Designing a helical minibinder against Snodgrassella alvi pilin

An isoleucine carried on a loop is the most distinctive residue of this site on pilin from Snodgrassella alvi. The site also takes in a neighbouring loop and a helix bearing both hydrophobic and polar side chains.

Target sequence: MARSQASEASSLAAGLKTQIIDNLQNSNCKSGPNNALDTAIDRQTGKYGVAEIGGTATTGSISANGATGCTITYTVNATKVSSAIASKTLILDVLKNGSLKKNGGTMPDKYIPKAFTI

Starting binder, 93 residues: MEKYIKKYFKDNGVKSDKKKDKKIVTKFMKDIKKYIKDKKKKGVSKKKIKKEVEIQVLRLGMKYNQENDDDDFDDDEFDIFLQIIYSFALQLI

The two are predicted to dock like this:
């Protein structure tokens, strides 16, 4: 149950990645002016949690595996989910090649989708 | 533009000098050229355009990968693709 509920992060993150790509037209991760959060656009609410765009686009090595500075944070609901993951967070880096990599959060490792690990 | 693309691929030993890859790279070079032209018209400083162009090259690559599920560019080709577009863009700033 906990692992399948946590996999919702993958679906929500895919949608928000598309929004990040659009926002990068203005050198922003978030949809509001000057990289401000716009919760109507930058946040997606799923059945078990909420995913939200974060971070600030950075320059650096032009490398497929480097981080963009943009993030997606998935926060599990406090109720109506497995107690093993309730209120836990998963912080994902958006990489320059478009993939997502875990960079933090309180989600126990055993529930993190393998697609987000190295 | 076309001569620059071919020479850069040849000089870097890139296998992806196929007709499809050339069309894709050409499209992105046109898009980045328009982006730089618009920023110059707005009076954006050269230093700021250089920073913003890095992000736009990144965005174009990510957009291509999202729209094309088949891995037309492997990781090495993707890095060279980004470098080619960025090097072209620097010539325009």
């Amino acid at each position: 149950m906990a692992r399948s509920q946590a996999s919702e992060a993958s679906s929500l993150a895919a949608g928000l990645k598309t929004q990040i790509i659009d926002n990068l037209q203005n050198s922003n991760c978030k949809s509001g002016p000057n990289n401000a959060l716009d919760t109507a656009i930058d946040r997606q609410t799923g059945k078990y949690g909420v995913a939200e765009i974060g971070g600030t686009a950075t320059t650096g090595s032009i490398s497929a595996n480097g981080a963009t500075g943009c993030t997606i944070t998935y926060t599990v609901n406090a109720t109506k989910v497995s107690s093993a993951i309730a209120s836990k967070t998963l912080i994902l880096d958006v990489l320059k090649n478009g993939s997502l990599k875990k960079n933090g959060g309180t989600m126990p490792d055993k529930y993190i989708p393998k697609a987000f690990t190295i | 533009m076309e001569k620059y693309i071919k020479k850069y691929f040849k000089d870097n030993g890139v296998k992806s000098d196929k007709k499809k890859d050339k069309k894709i790279v050409t499209k992105f070079m046109k898009d980045i050229k328009k982006y730089i032209k618009d920023k110059k018209k707005k009076g954006v400083s050269k230093k700021k355009i250089k920073k913003e162009v890095e992000i736009q090259v990144l965005r174009l690559g990510m957009k291509y990968n999202q729209e094309n599920d088949d891995d037309d560019f492997d990781d090495d080709e993707f890095d060279i693709f980004l470098q080619i577009i960025y090097s072209f863009a620097l010539q325009l700033i």

All structures and outcomes here were predicted by computation, and none was checked by experiment. Each step mutated the baseline, the best design up to that point, and was compared with it.

The first step, M62L in binder helix 3, raised predicted binding. The starting design had no reliable placement on the pilin, whereas the binder's new L62 packed against target I21 and K96. Branched and less flexible than methionine, leucine may have fitted this surface better. The variant became the baseline.

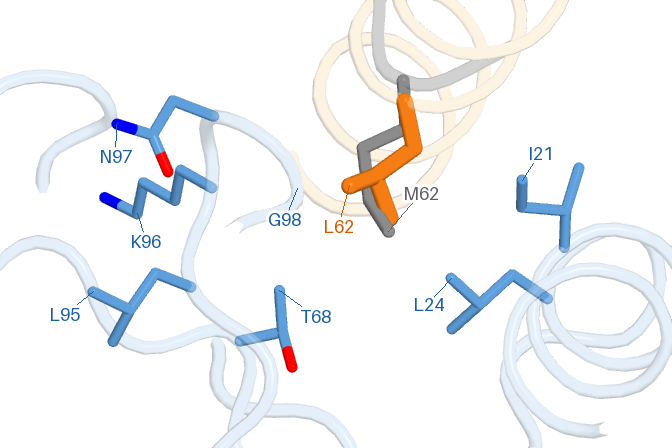
M62L near target I21 and K96, with the old side chain gray, the new one orange and target residues blue. The close-ups each come from a single predicted structure, whose polar contacts are dashed; only those that persist from model to model count as bonds in the text.

Carrying R59Y+D79T+Q83K, the modelled complex appeared more stable than the baseline. In helix 3, binder Y59 kept arginine's packing on target I21, L24 and Q25 and added a hydrogen bond to Q25. In helix 4, T79 touched target S63 and hydrogen-bonded to the backbone of A64, where aspartate had made no steady contact, while position 83 shifted from target S63 to I62. Binder K63 also gained a salt bridge to target D22, although some contacts elsewhere disappeared. The credit could not be divided, and all three mutations were kept.

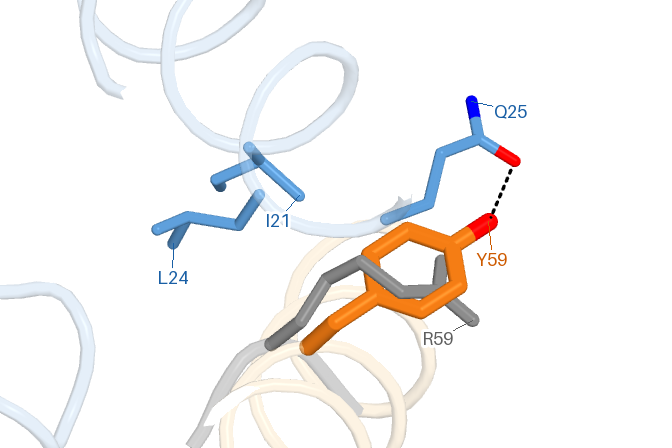
R59Y beside target I21, L24 and Q25.

Y59V+K83R probably left the binder holding the target far less tightly. No dependable docking remained. Valine lacks the reach and hydroxyl that tyrosine had used on the target helix, but arginine might also have disturbed the packing on target I62.

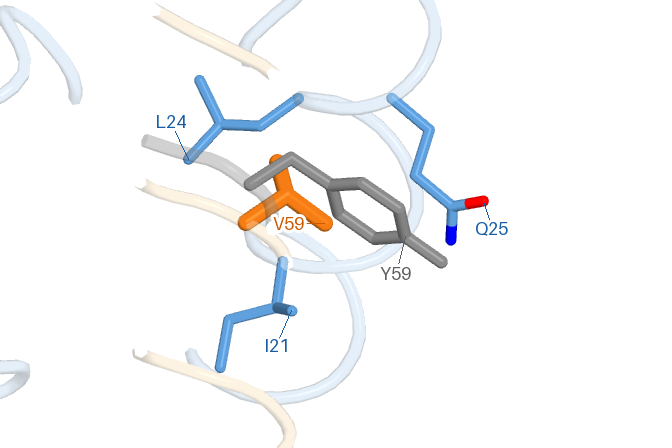
Y59V beside target I21, L24 and Q25.

With Y59D+Q66S+D75L, predicted binding fell sharply. The binder could no longer be placed with confidence. All three original residues had made hydrogen bonds: Y59 to target Q25, Q66 to T18, and D75 in helix 4 to N97. Any of these could have mattered, as could putting a charge against the hydrophobic I21 and L24.

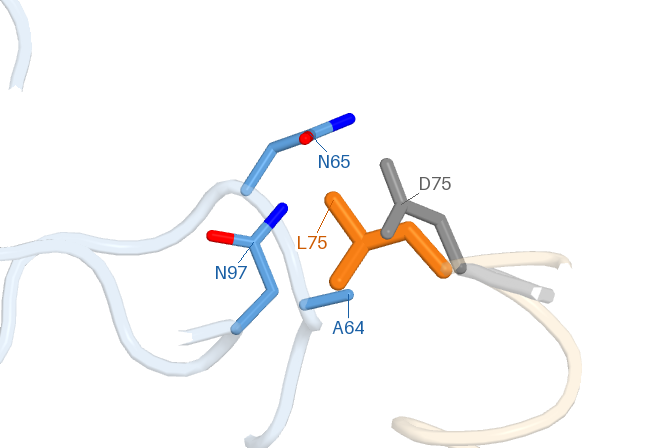
D75L, overlaid on the earlier design's pose, near target A64, N65 and N97.

The complex carrying L58M+Y59F+L62F appeared much less stable in the model, and its arrangement was uncertain. Binder L58 had packed on target L24, T68 and K96, and L62 on I21. All three replacements were hydrophobic, which suggested that shape, or the tyrosine hydroxyl, mattered beyond hydrophobicity alone.

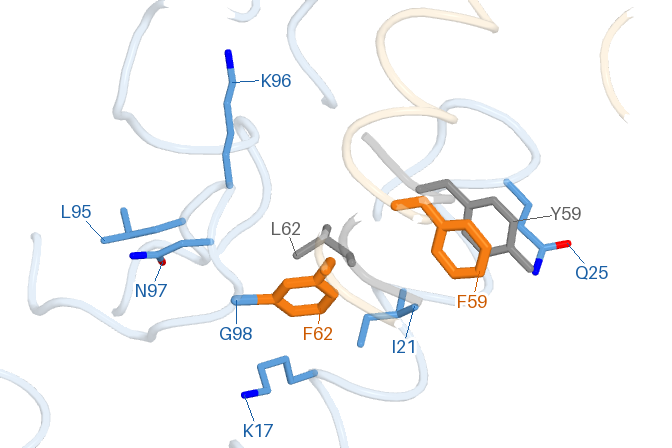
L62F and Y59F near target I21, Q25 and K96.

L62A by itself was expected to loosen binding greatly. It too left no credible pose. Alanine suits a helix well, so the likelier cause was that its methyl group could not replace leucine's packing on target I21.

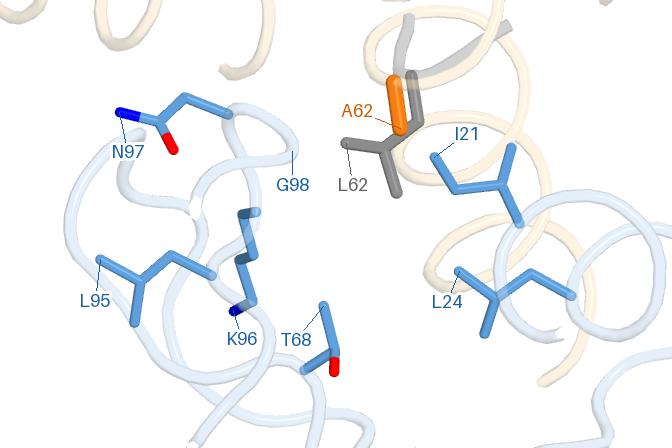
L62A near target I21, L24 and K96.

Y59T+K63E sent predicted binding far down, with no well-defined complex. Threonine offered a hydroxyl without tyrosine's length or ring. Glutamate replaced the lysine paired with target D22, plausibly turning attraction into repulsion. Their effects were not separated.

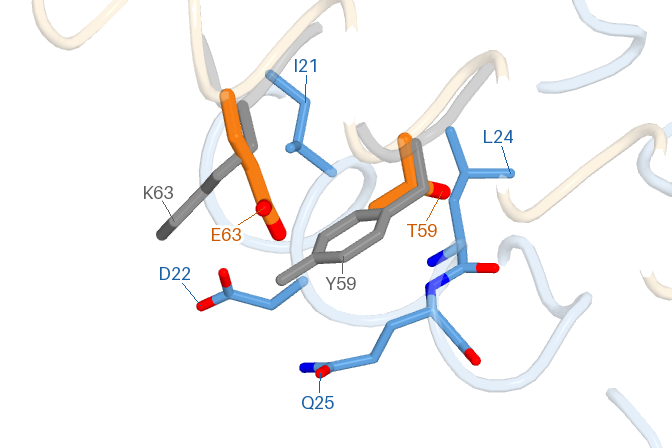
Y59T and K63E, overlaid on the earlier design's pose, near target I21, D22 and Q25.

Carrying Q56F+Y86L, the complex was computed to be more stable. In helix 3, glutamine had only grazed target Q25, whereas phenylalanine packed against it. In helix 4, leucine retained little of tyrosine's contact with target I62, but binder T79 now reached that residue. A ring lying along a glutamine side chain could have helped, though neither mutation was tried alone. Both entered the baseline.

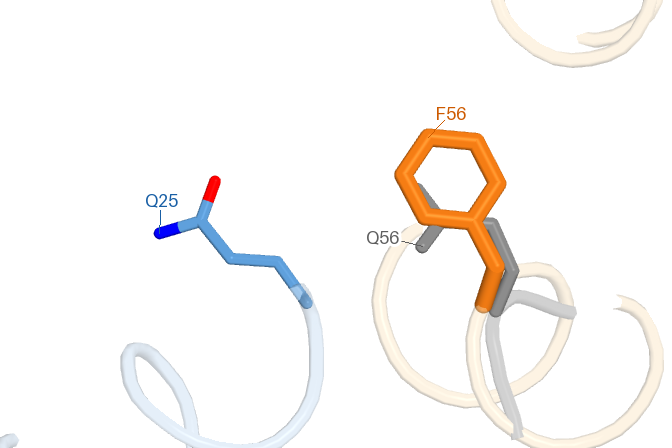
Q56F beside target Q25.

F56S+L62V probably weakened binding severely, and the docking again became unreliable. Serine removed the ring resting on target Q25, while valine shortened the side chain facing I21. The result agreed with L62A without isolating valine's effect.

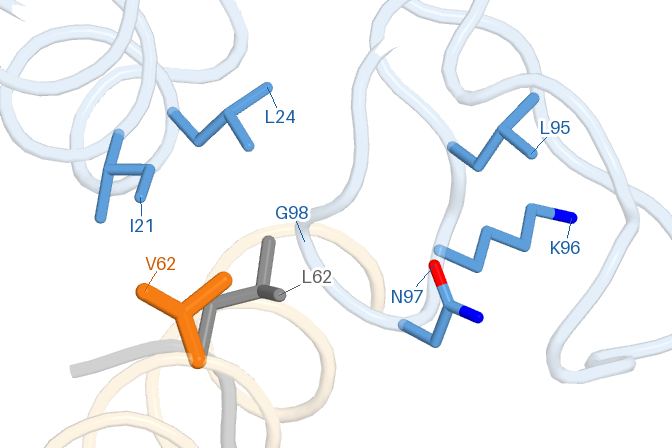
L62V, overlaid on the earlier design's pose, near target I21, L24 and K96.

With D31K+E54D+D69P, predicted binding rose. Neither position 31, in helix 2, nor position 69, in a binder loop, contacted the target steadily before or after. In helix 3, D54 kept glutamate's packing on target T59 but lost its contact and backbone hydrogen bond with G60. Binder F78 gained packing on target K96, while T79 left I62. These contacts did not readily explain the gain. All three mutations were carried forward.

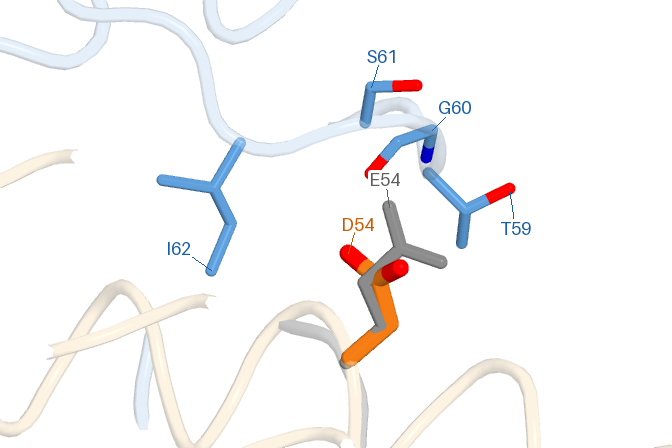
E54D near target T59 and G60.

The modelled complex with Y35F+I55K+L82R looked far less stable than the baseline. Position 35, in helix 2, was marginal to the interface either way. Binder K55 hydrogen-bonded to the backbone of target A57 but lost isoleucine's packing on L24. Binder R82 still lay against target I62, yet brought its positive charge close to K96. Lost hydrophobic contact and charge repulsion were both plausible causes.

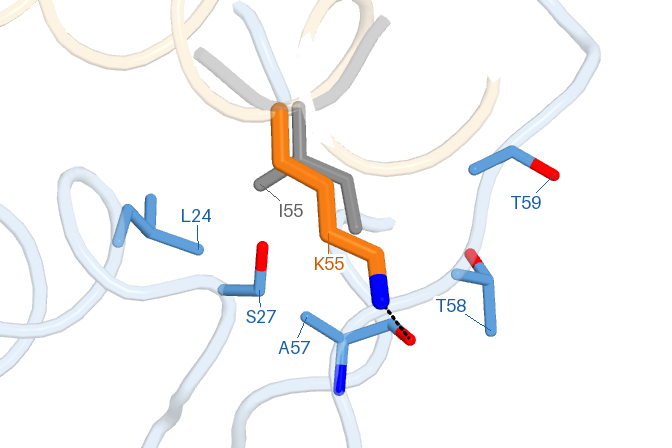
I55K near target L24, S27, A57 and T59.

F78T probably left the binder attached about as tightly as before. Threonine in helix 4 gave up phenylalanine's packing on target K96, and binder L62 lost touch with N97. These contacts apparently contributed little. With no clear gain, the baseline kept F78.

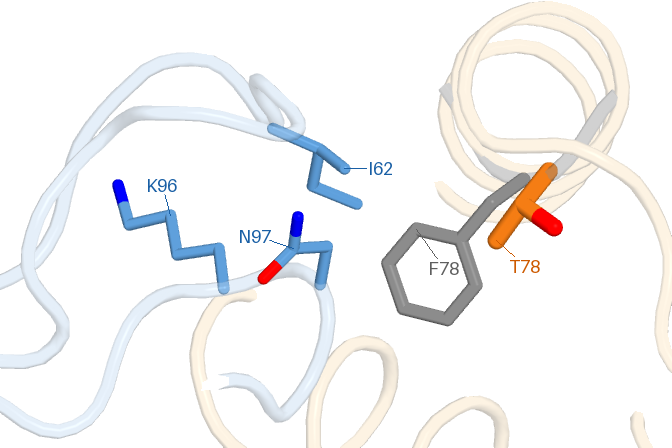
F78T near target I62, K96 and N97.

L62Y lowered predicted binding greatly. Leucine had packed on target I21 and N97; tyrosine reached I21, L24, K96 and G98 and hydrogen-bonded to the backbone of L95. Binder D75, meanwhile, came away from target A64. The bulky ring may have changed how the helices sat, so that wider contact did not mean a better fit.

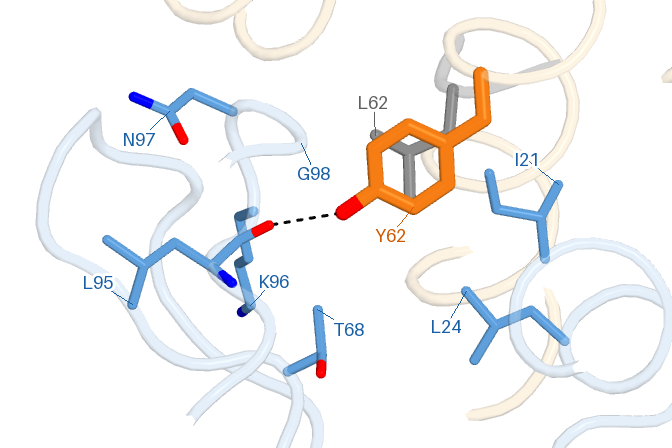
L62Y near target I21, L24, L95 and K96.

Carrying D54T, the complex was predicted to be less stable. Both residues packed on target T59, and binder L86 even gained contact with target I62, so the contacts did not account for the decline. The lost negative charge, or threonine's branching within a helix, might have been responsible.

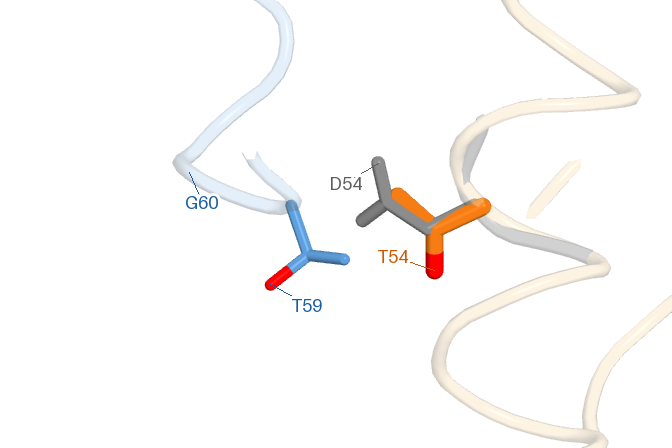
D54T near target T59 and G60.

L58K+Q66N+K83L probably left the binder far more weakly bound. Binder position 58 turned from target K96 toward S61 and I62, hydrogen-bonding to S61 and the backbone of T58. Binder N66 packed on target I21, which glutamine had only brushed, and L83 stayed on I62. However, binder I55 lost target L24, D75 lost A64, and the salt bridge to D22 broke. A lysine avoiding K96 could have shifted the interface, though this was not isolated.

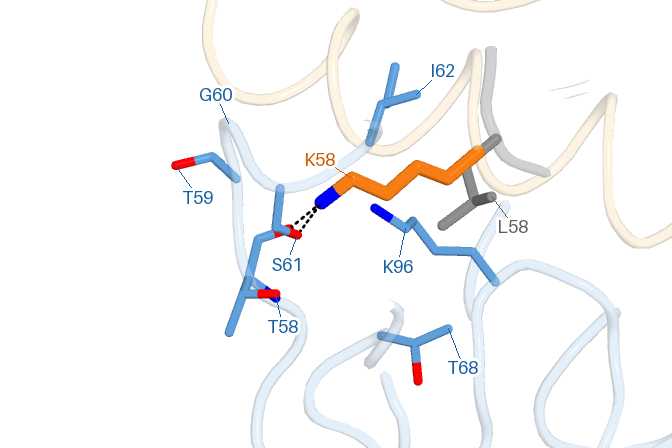
L58K near target T58, S61, I62 and K96.

With K83N, predicted binding stayed about level. Asparagine preserved lysine's packing on target I62 and added a hydrogen bond to its backbone, and binder F78 also reached I62. The new bond may merely have replaced one with water. The baseline retained K83.

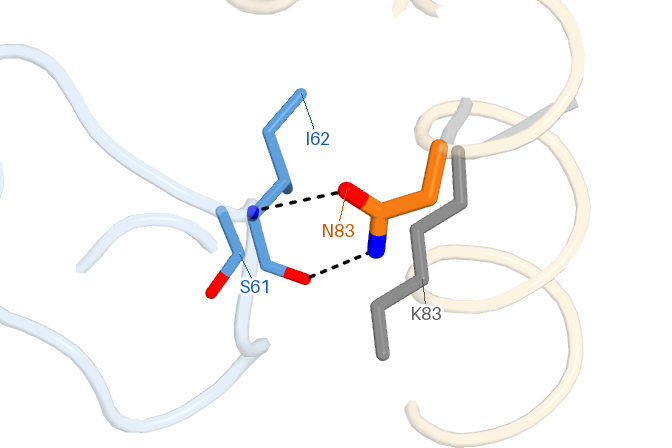
K83N near target S61 and I62.

The best design therefore carried D31K+E54D+Q56F+R59Y+M62L+D69P+D79T+Q83K+Y86L. It had a confidently modelled interface and was predicted to bind far better than the start.

Final binder: MEKYIKKYFKDNGVKSDKKKDKKIVTKFMKKIKKYIKDKKKKGVSKKKIKKEVDIFVLYLGLKYNQENPDDDFDDDEFTIFLKIILSFALQLI

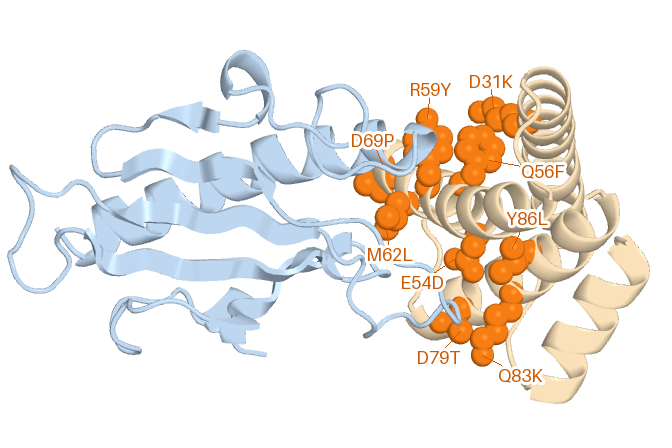
The final complex, with the target pale blue, the binder pale orange and side chains differing from the start as orange spheres.

For this pilin, the predictions favored a binder that laid helix 3 across target I21, L24 and Q25. The clearest preference was leucine at binder position 62, where both alanine and tyrosine fared much worse. Aspartate at 54, beside target T59, also outperformed threonine. Combined mutations gave less direct support for tyrosine at 59, phenylalanine at 56, aliphatic residues at 55 and 58, and lysine at 63 opposite target D22.

In helix 4, the favored design covered target I62 with L82 and K83, and used D75 and T79 to hydrogen-bond to target N97 and the A64 backbone. Position 78 tolerated threonine and 83 asparagine. The predictions argued against shrinking the side chains on the target helix, placing positive charge near K96 or negative charge near D22, and trading hydrophobic fit for extra hydrogen bonds.